The target was DNA protection during starvation protein 1 from Blastopirellula, a member of the ferritin-like Dps family.

Target sequence: MTDHGAVKELGKLLADFAVFYQKLRGYHWNVVGKDFFPLHAKFEELYVAAAESIDEIAERIRGLGGNPPCTLAEFLKLTTLVEDNSQASAEAMVANLHADMGKLNDHVKKVHTHAEEIGDTGTVIILEDFIVSLEKERWMLSSYLQT

Starting design, a 75-residue minibinder: SPNQEIIEILQSQIAALLERLANAEDPEEAELIIDAIIDDADEIVFFEEAEANEDGGEGEGGAGAALLRRRHHHQ

Folding the sequences together gives this model.
Amino acid sequence: MTDHGAVKELGKLLADFAVFYQKLRGYHWNVVGKDFFPLHAKFEELYVAAAESIDEIAERIRGLGGNPPCTLAEFLKLTTLVEDNSQASAEAMVANLHADMGKLNDHVKKVHTHAEEIGDTGTVIILEDFIVSLEKERWMLSSYLQT
Amino acid sequence: SPNQEIIEILQSQIAALLERLANAEDPEEAELIIDAIIDDADEIVFFEEAEANEDGGEGEGGAGAALLRRRHHHQ
């Protein structure tokens, strides 16, 4: 049974990654303070990885015969992440990203469960890689926060 | 304090998500928003506990923690 649920669920996940991506870029531009050099570099590393994940999700949707959402308005409508236009401290930026990665990981796991149920092996493989990466990066952010 | 700034940002996210939840049109959207709210609330509890242990017991009130325990009402 081909169901639009897998394509639809991947579209919502794509929107979360797109907003996460832009949030990382904003933090990369705006971080200040004693930890500028490592955080400036780390935020760039993370948004490069997020861009790769975005491309992979969008192309998986195409591979399943669907059409990915592809405008900023659609991303903002679908996402459960909250944009940040504040002048957050460097520590608050990292904590916000740590929370976002928790949301992303939980969302990925939900889509992963559905993909397994419907036998969508290609989606399962992609999402398992995301889970490992998100948990590793979240541990690194926790180490910065000393949590 | 740094932990209080973090807590306030997460509280603002929860407020925004609650507005989204009130306007959610389908059950899948609502479920994702609820999960995101719970994730933010879990993060707040963690930073509240870290601050209380570090500073010797600053009380922040516990209304959010009570809400979280309903979902984790173990099986």

The site was a largely helical surface. One side held the target's loop from T79 to S89, the middle ran along its helix from E91 to K110, and K12, R138 and T147 lay around the edges. The binder faced it mainly with its first two helices. None of these binders was made or assayed, so structures and binding effects alike are predictions.

Each mutant was compared with the parent, meaning the best design up to that point, and every substitution was in the binder.

The first mutant combined R20W with A36L, and the result was a predicted loss. In the parent, R20 had hydrogen-bonded to the backbone of target T79, while A36 rested against target K103. The mutant could not be placed reliably on the target. Losing a flexible hydrogen-bond donor or crowding the lysine might have been responsible, but the two were not separated.

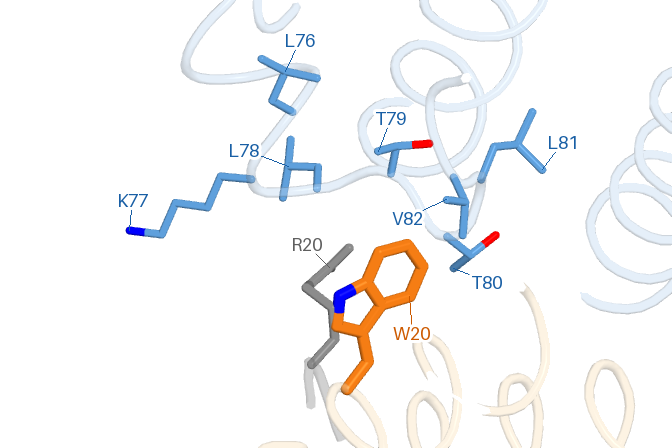
R20W beside target L76 to V82, with the old side chain gray, the new one orange and target residues blue. Here and below, any dashes link polar atoms that lie close in one sampled model; the text goes by what most predictions agree on, which may be fewer bonds.

With I6N and E43D, predicted binding was far weaker. I6 had covered target A92 and A95. E43 had lain across target H98 and A99, with a hydrogen bond to H98 and a salt bridge to R138. Again no trustworthy pose emerged. Asparagine is a poor chemical match for two alanines, and aspartate has less reach than glutamate, so either could have contributed.

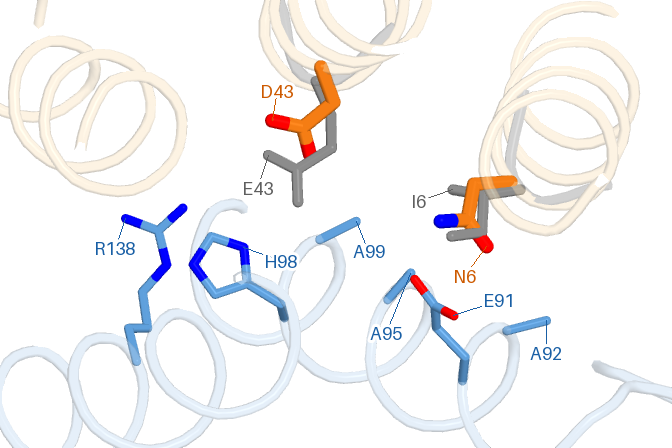
E43D and I6N with target E91, A92, A95, H98, A99 and R138.

P2N together with D35E left the ranking about where it was. The proline had only grazed target E91, whereas the asparagine leaned on it and formed a hydrogen bond. Meanwhile, D35's salt bridge to target K110 disappeared, and E35 found no lasting partner. The effects may have cancelled, or both may have been small.

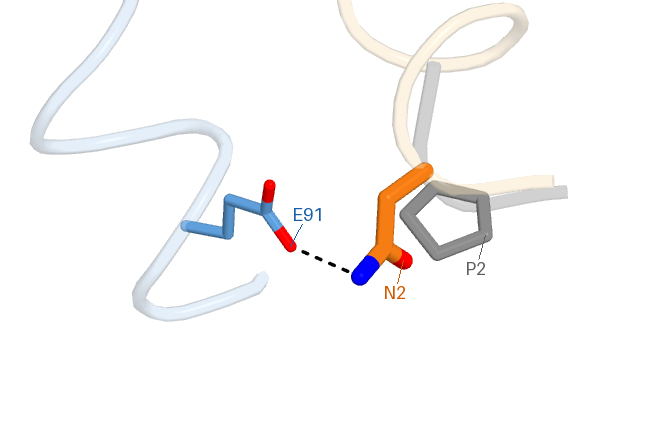
P2N next to target E91.

F46Y made no appreciable predicted difference, and the parent stayed. The phenylalanine had rested on target T147, while the tyrosine merely brushed target S142. That particular ring contact apparently added little.

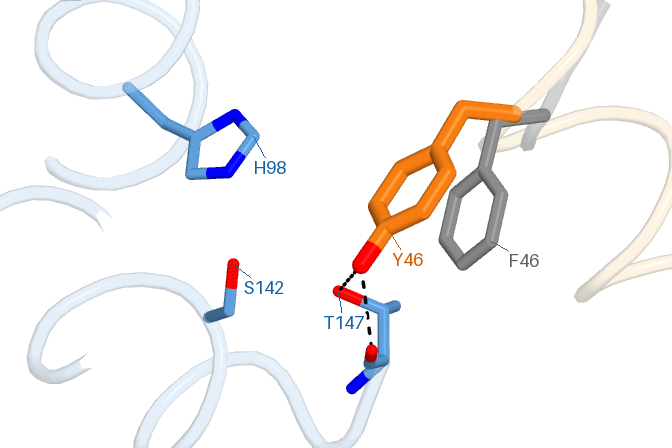
F46Y with target H98, S142 and T147.

The pair D40T and F46M brought a large predicted gain and became the parent. At position 40, a salt bridge to target K103 gave way to a hydrogen bond with the same lysine. At 46, methionine kept the contact with target T147 and also reached H98. Its flexible chain may have fitted better than a rigid ring, and threonine may have eased the crowding of negative charge near binder D39 and E43. Neither substitution could be credited alone.

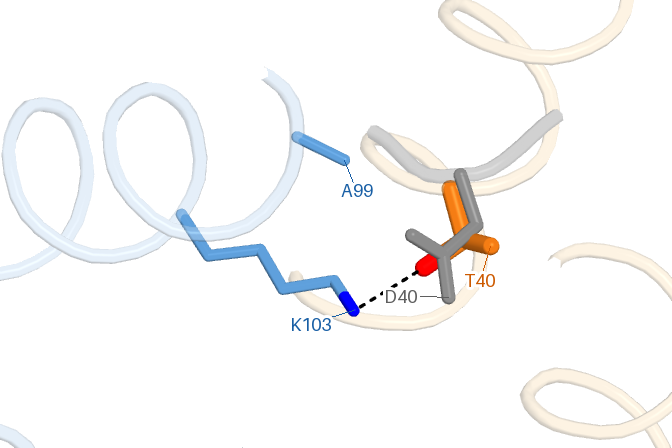
D40T with target A99 and K103.

H72R ranked about level with this parent and was not kept. The histidine, in the binder's third helix, had no consistent contact with the target, and the arginine formed a salt bridge to target D106. Exposed ion pairs compete with water, which might explain why this one brought no evident benefit.

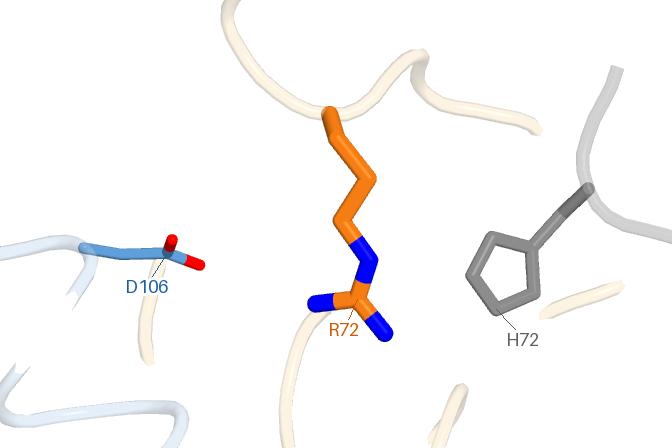
H72R near target D106, with the old binder superimposed on the new pose.

With I9L, the modelled interaction got stronger, and the leucine was carried forward. The isoleucine in the first helix had only skimmed target S86, A88, A92 and N96, but leucine settled against N96. Elsewhere, binder L32 picked up a contact with target K110. The two side chains are isomers, so the gain probably came from shape, or from leucine's greater preference for helices.

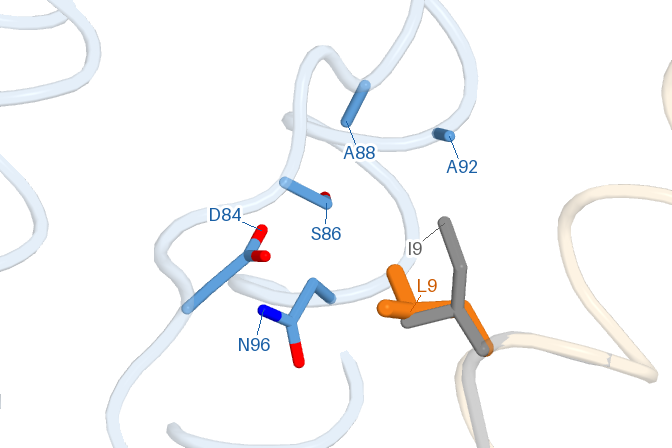
I9L among target D84, S86, A88, A92 and N96.

L17Q left predicted binding essentially unchanged, so leucine remained. Both side chains lay against target V82. Glutamine's methylene groups could apparently stand in for leucine there, despite its polar tip.

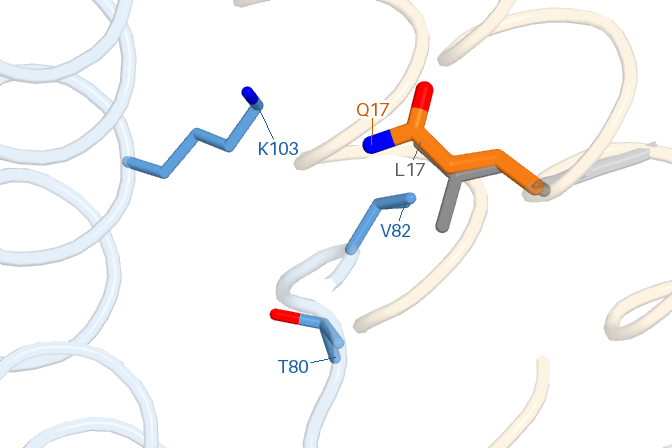
L17Q with target T80, V82 and K103.

Combining L17A with E31Y produced a large predicted loss. Alanine no longer reached target V82. E31 had lain along target K110 and formed a salt bridge with it, whereas tyrosine made only glancing contact. Binder L32 also lost touch with K110, although binder D35 now leaned on it. With two parts of the interface disturbed at once, the loss could not be assigned to either.

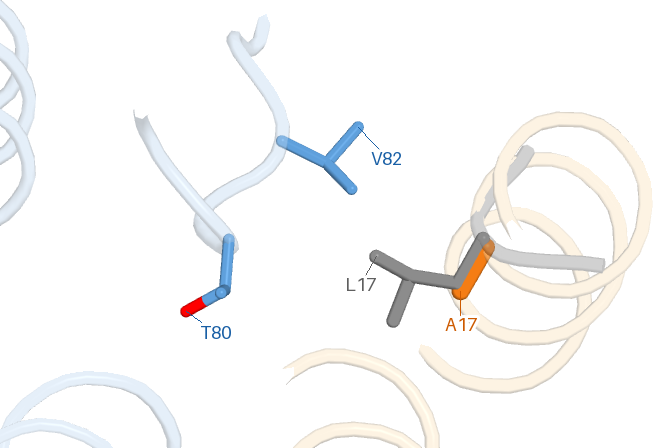
L17A facing target T80 and V82.

E43N, on its own, ranked far lower. The parent's glutamate had lain against target H98 and A99, hydrogen-bonded to H98 and the A99 backbone, and formed the salt bridge to R138. Asparagine kept only contact with A99 and a hydrogen bond to R138. Binder M46 also slipped off target T147. A new salt bridge from binder D26 to target K8, and closer contact between binder D35 and target K110, did not compensate. Glutamate's length and charge together seemed to let it span the histidine and the arginine.

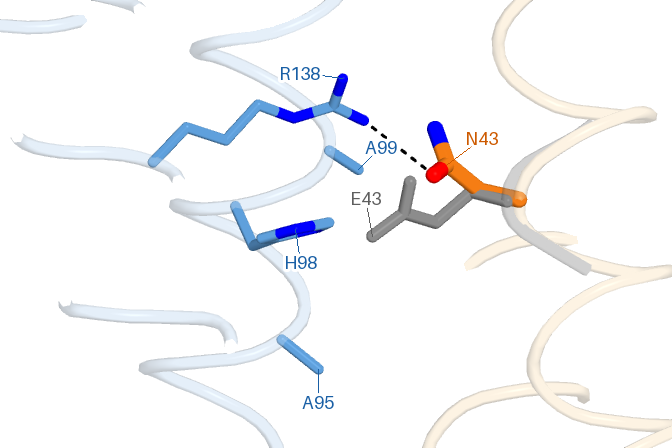
E43N with target A95, H98, A99 and R138.

For L9M, the modelled interaction was about as strong as before, and the parent was retained. Methionine preserved leucine's contact with target N96 and added one with A92. The position seemed to accept either nonpolar chain, with no reward for the extra reach.

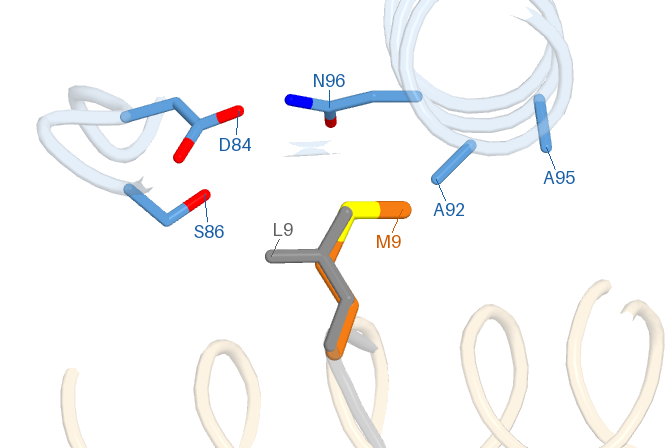
L9M among target D84, S86, A92, A95 and N96.

Predicted binding became much weaker with L32F and M46D. L32 had sat among target K12, H107 and K110. Phenylalanine kept K12 and H107 but not K110, and neighbouring binder E31 lost its hold on that lysine, salt bridge included. Aspartate at 46 gave up methionine's contacts with target H98 and T147. A bulky ring disturbing the K110 region and a short acid in a nonpolar role were both plausible causes.

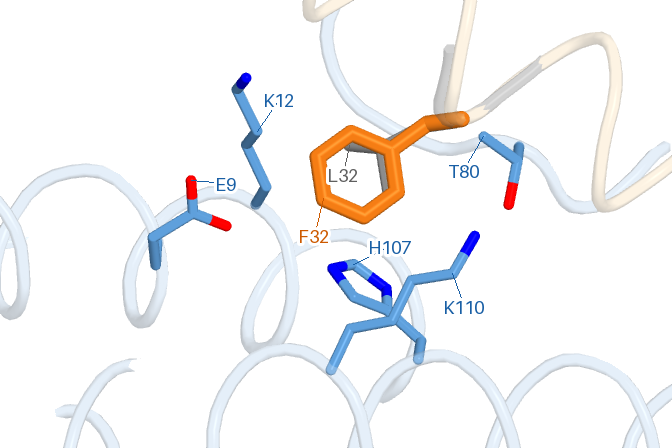
L32F with target E9, K12, T80, H107 and K110.

The mutant carrying L9Q and E31G ranked lower. Glutamine replaced leucine's close fit against target N96 with a hydrogen bond, while binder Q13 lost its own bond to N96, perhaps through competition. Glycine gave up the salt bridge to target K110 and scarcely met the lysine, and binder L32 lost its contact there too. Glycine also tends to destabilize helices, so the loss need not have come from position 9.

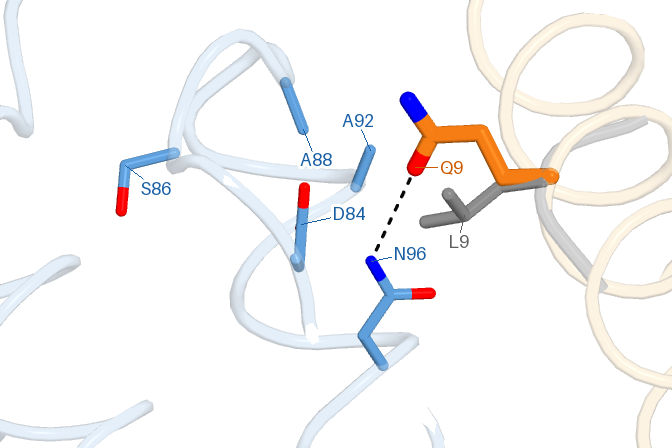
L9Q among target D84, S86, A88, A92 and N96.

E43R caused a large predicted loss. Glutamate had tied together target H98, A99 and R138, but with arginine no dependable pose was found. Placing a positive charge where the salt bridge to R138 had been probably turned attraction into repulsion.

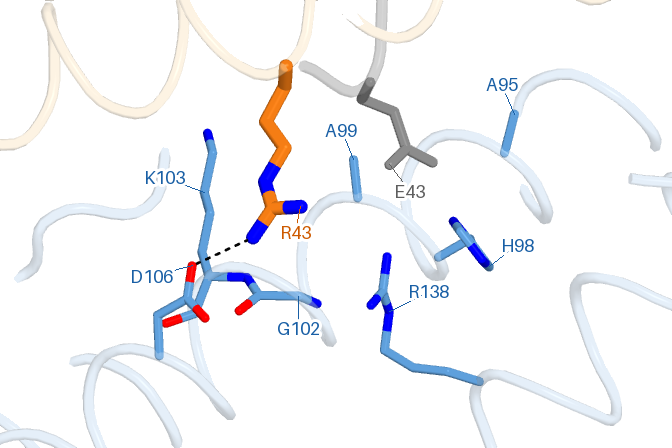
E43R with target A95, H98, A99, G102, K103, D106 and R138.

With L32A and E43S, the modelled interaction got weaker. Alanine lost leucine's contacts with target K12, H107 and K110 and only brushed T80, while binder E31 no longer lay against K110. Serine lost glutamate's hydrogen bonds and salt bridge, just grazing target A99 and R138. Both side chains were probably too short for their former partners. The contacts did not explain why this loss was milder than that of E43N alone.

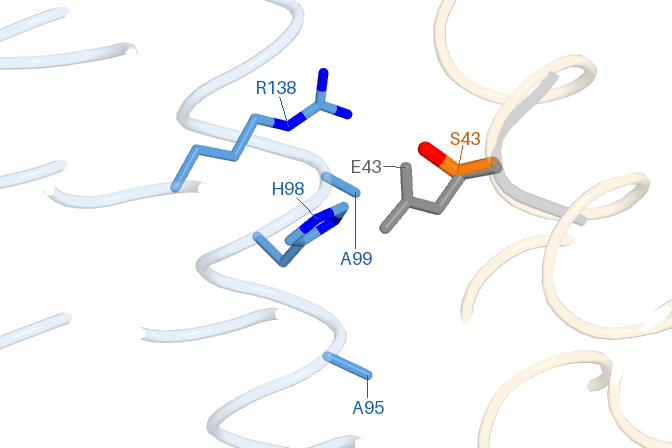
E43S with target A95, H98, A99 and R138.

Q13N with R20K gave a predicted gain, and both were kept. Asparagine retained glutamine's contact with target V82 and its hydrogen bond to N96, but dropped the bond to K103. Where arginine had bonded to the backbone of target T79, lysine bonded to the backbones of L76, K77 and T79. Its compact ammonium group may have suited the carbonyls exposed at the end of that target helix, although the substitutions were not tried separately. Binder D26 also gained a salt bridge to target K8, while binder L32 lost contact with target K110 and binder E43 lost its bond to the target A99 backbone.

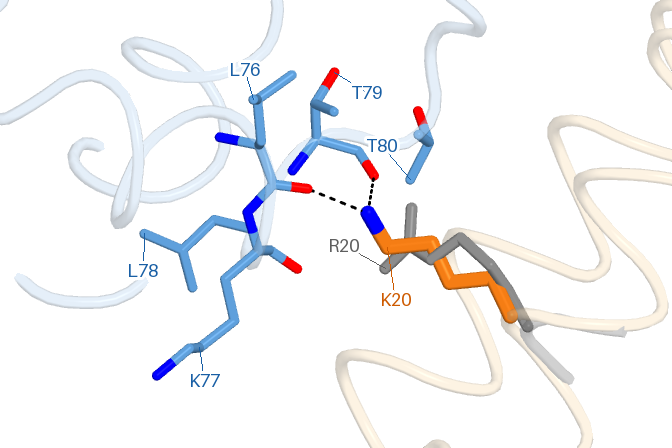
R20K beside target L76, K77, L78, T79 and T80.

That mutant was the best design overall. It carried I9L, Q13N, R20K, D40T and F46M, ranked far higher than the start and had a confidently predicted interface.

Final design: SPNQEIIELLQSNIAALLEKLANAEDPEEAELIIDAIIDTADEIVMFEEAEANEDGGEGEGGAGAALLRRRHHHQ

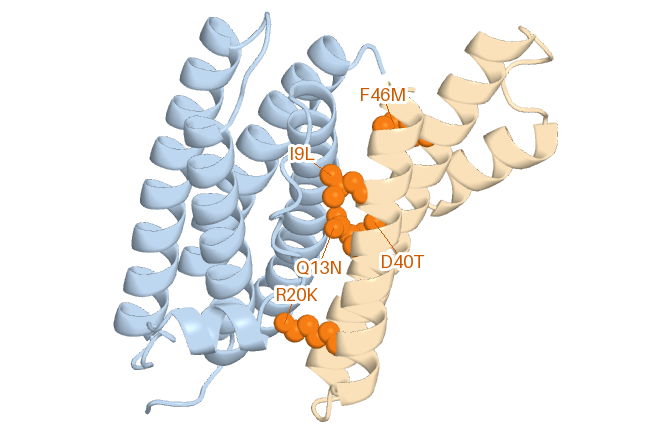
The final complex, with the target pale blue, the binder pale orange and side chains that differ from the start as orange spheres.

So what did this target want? Most clearly, the predictions favored glutamate at binder position 43, spanning target H98 and R138. Every mutant that shortened it, neutralized it or reversed its charge ranked lower. Along the first helix, they favored leucine or methionine at 9 against target N96, and accepted leucine or glutamine at 17 against V82. Asparagine at 13 with lysine at 20, bonding to target N96 and the backbone around T79, was favored as a pair. So was threonine at 40 with methionine at 46, meeting target K103, H98 and T147.

On less direct evidence from double mutants, the predictions favored keeping a nonpolar residue at binder position 6 over the target's alanines, glutamate at 31 beside target K110, and leucine at 32 against target K12 and H107. They argued against the combinations that put bulk at 20 and 36 or aspartate at 46, and gave no clear reward for extra polar contacts from binder positions 2 and 72.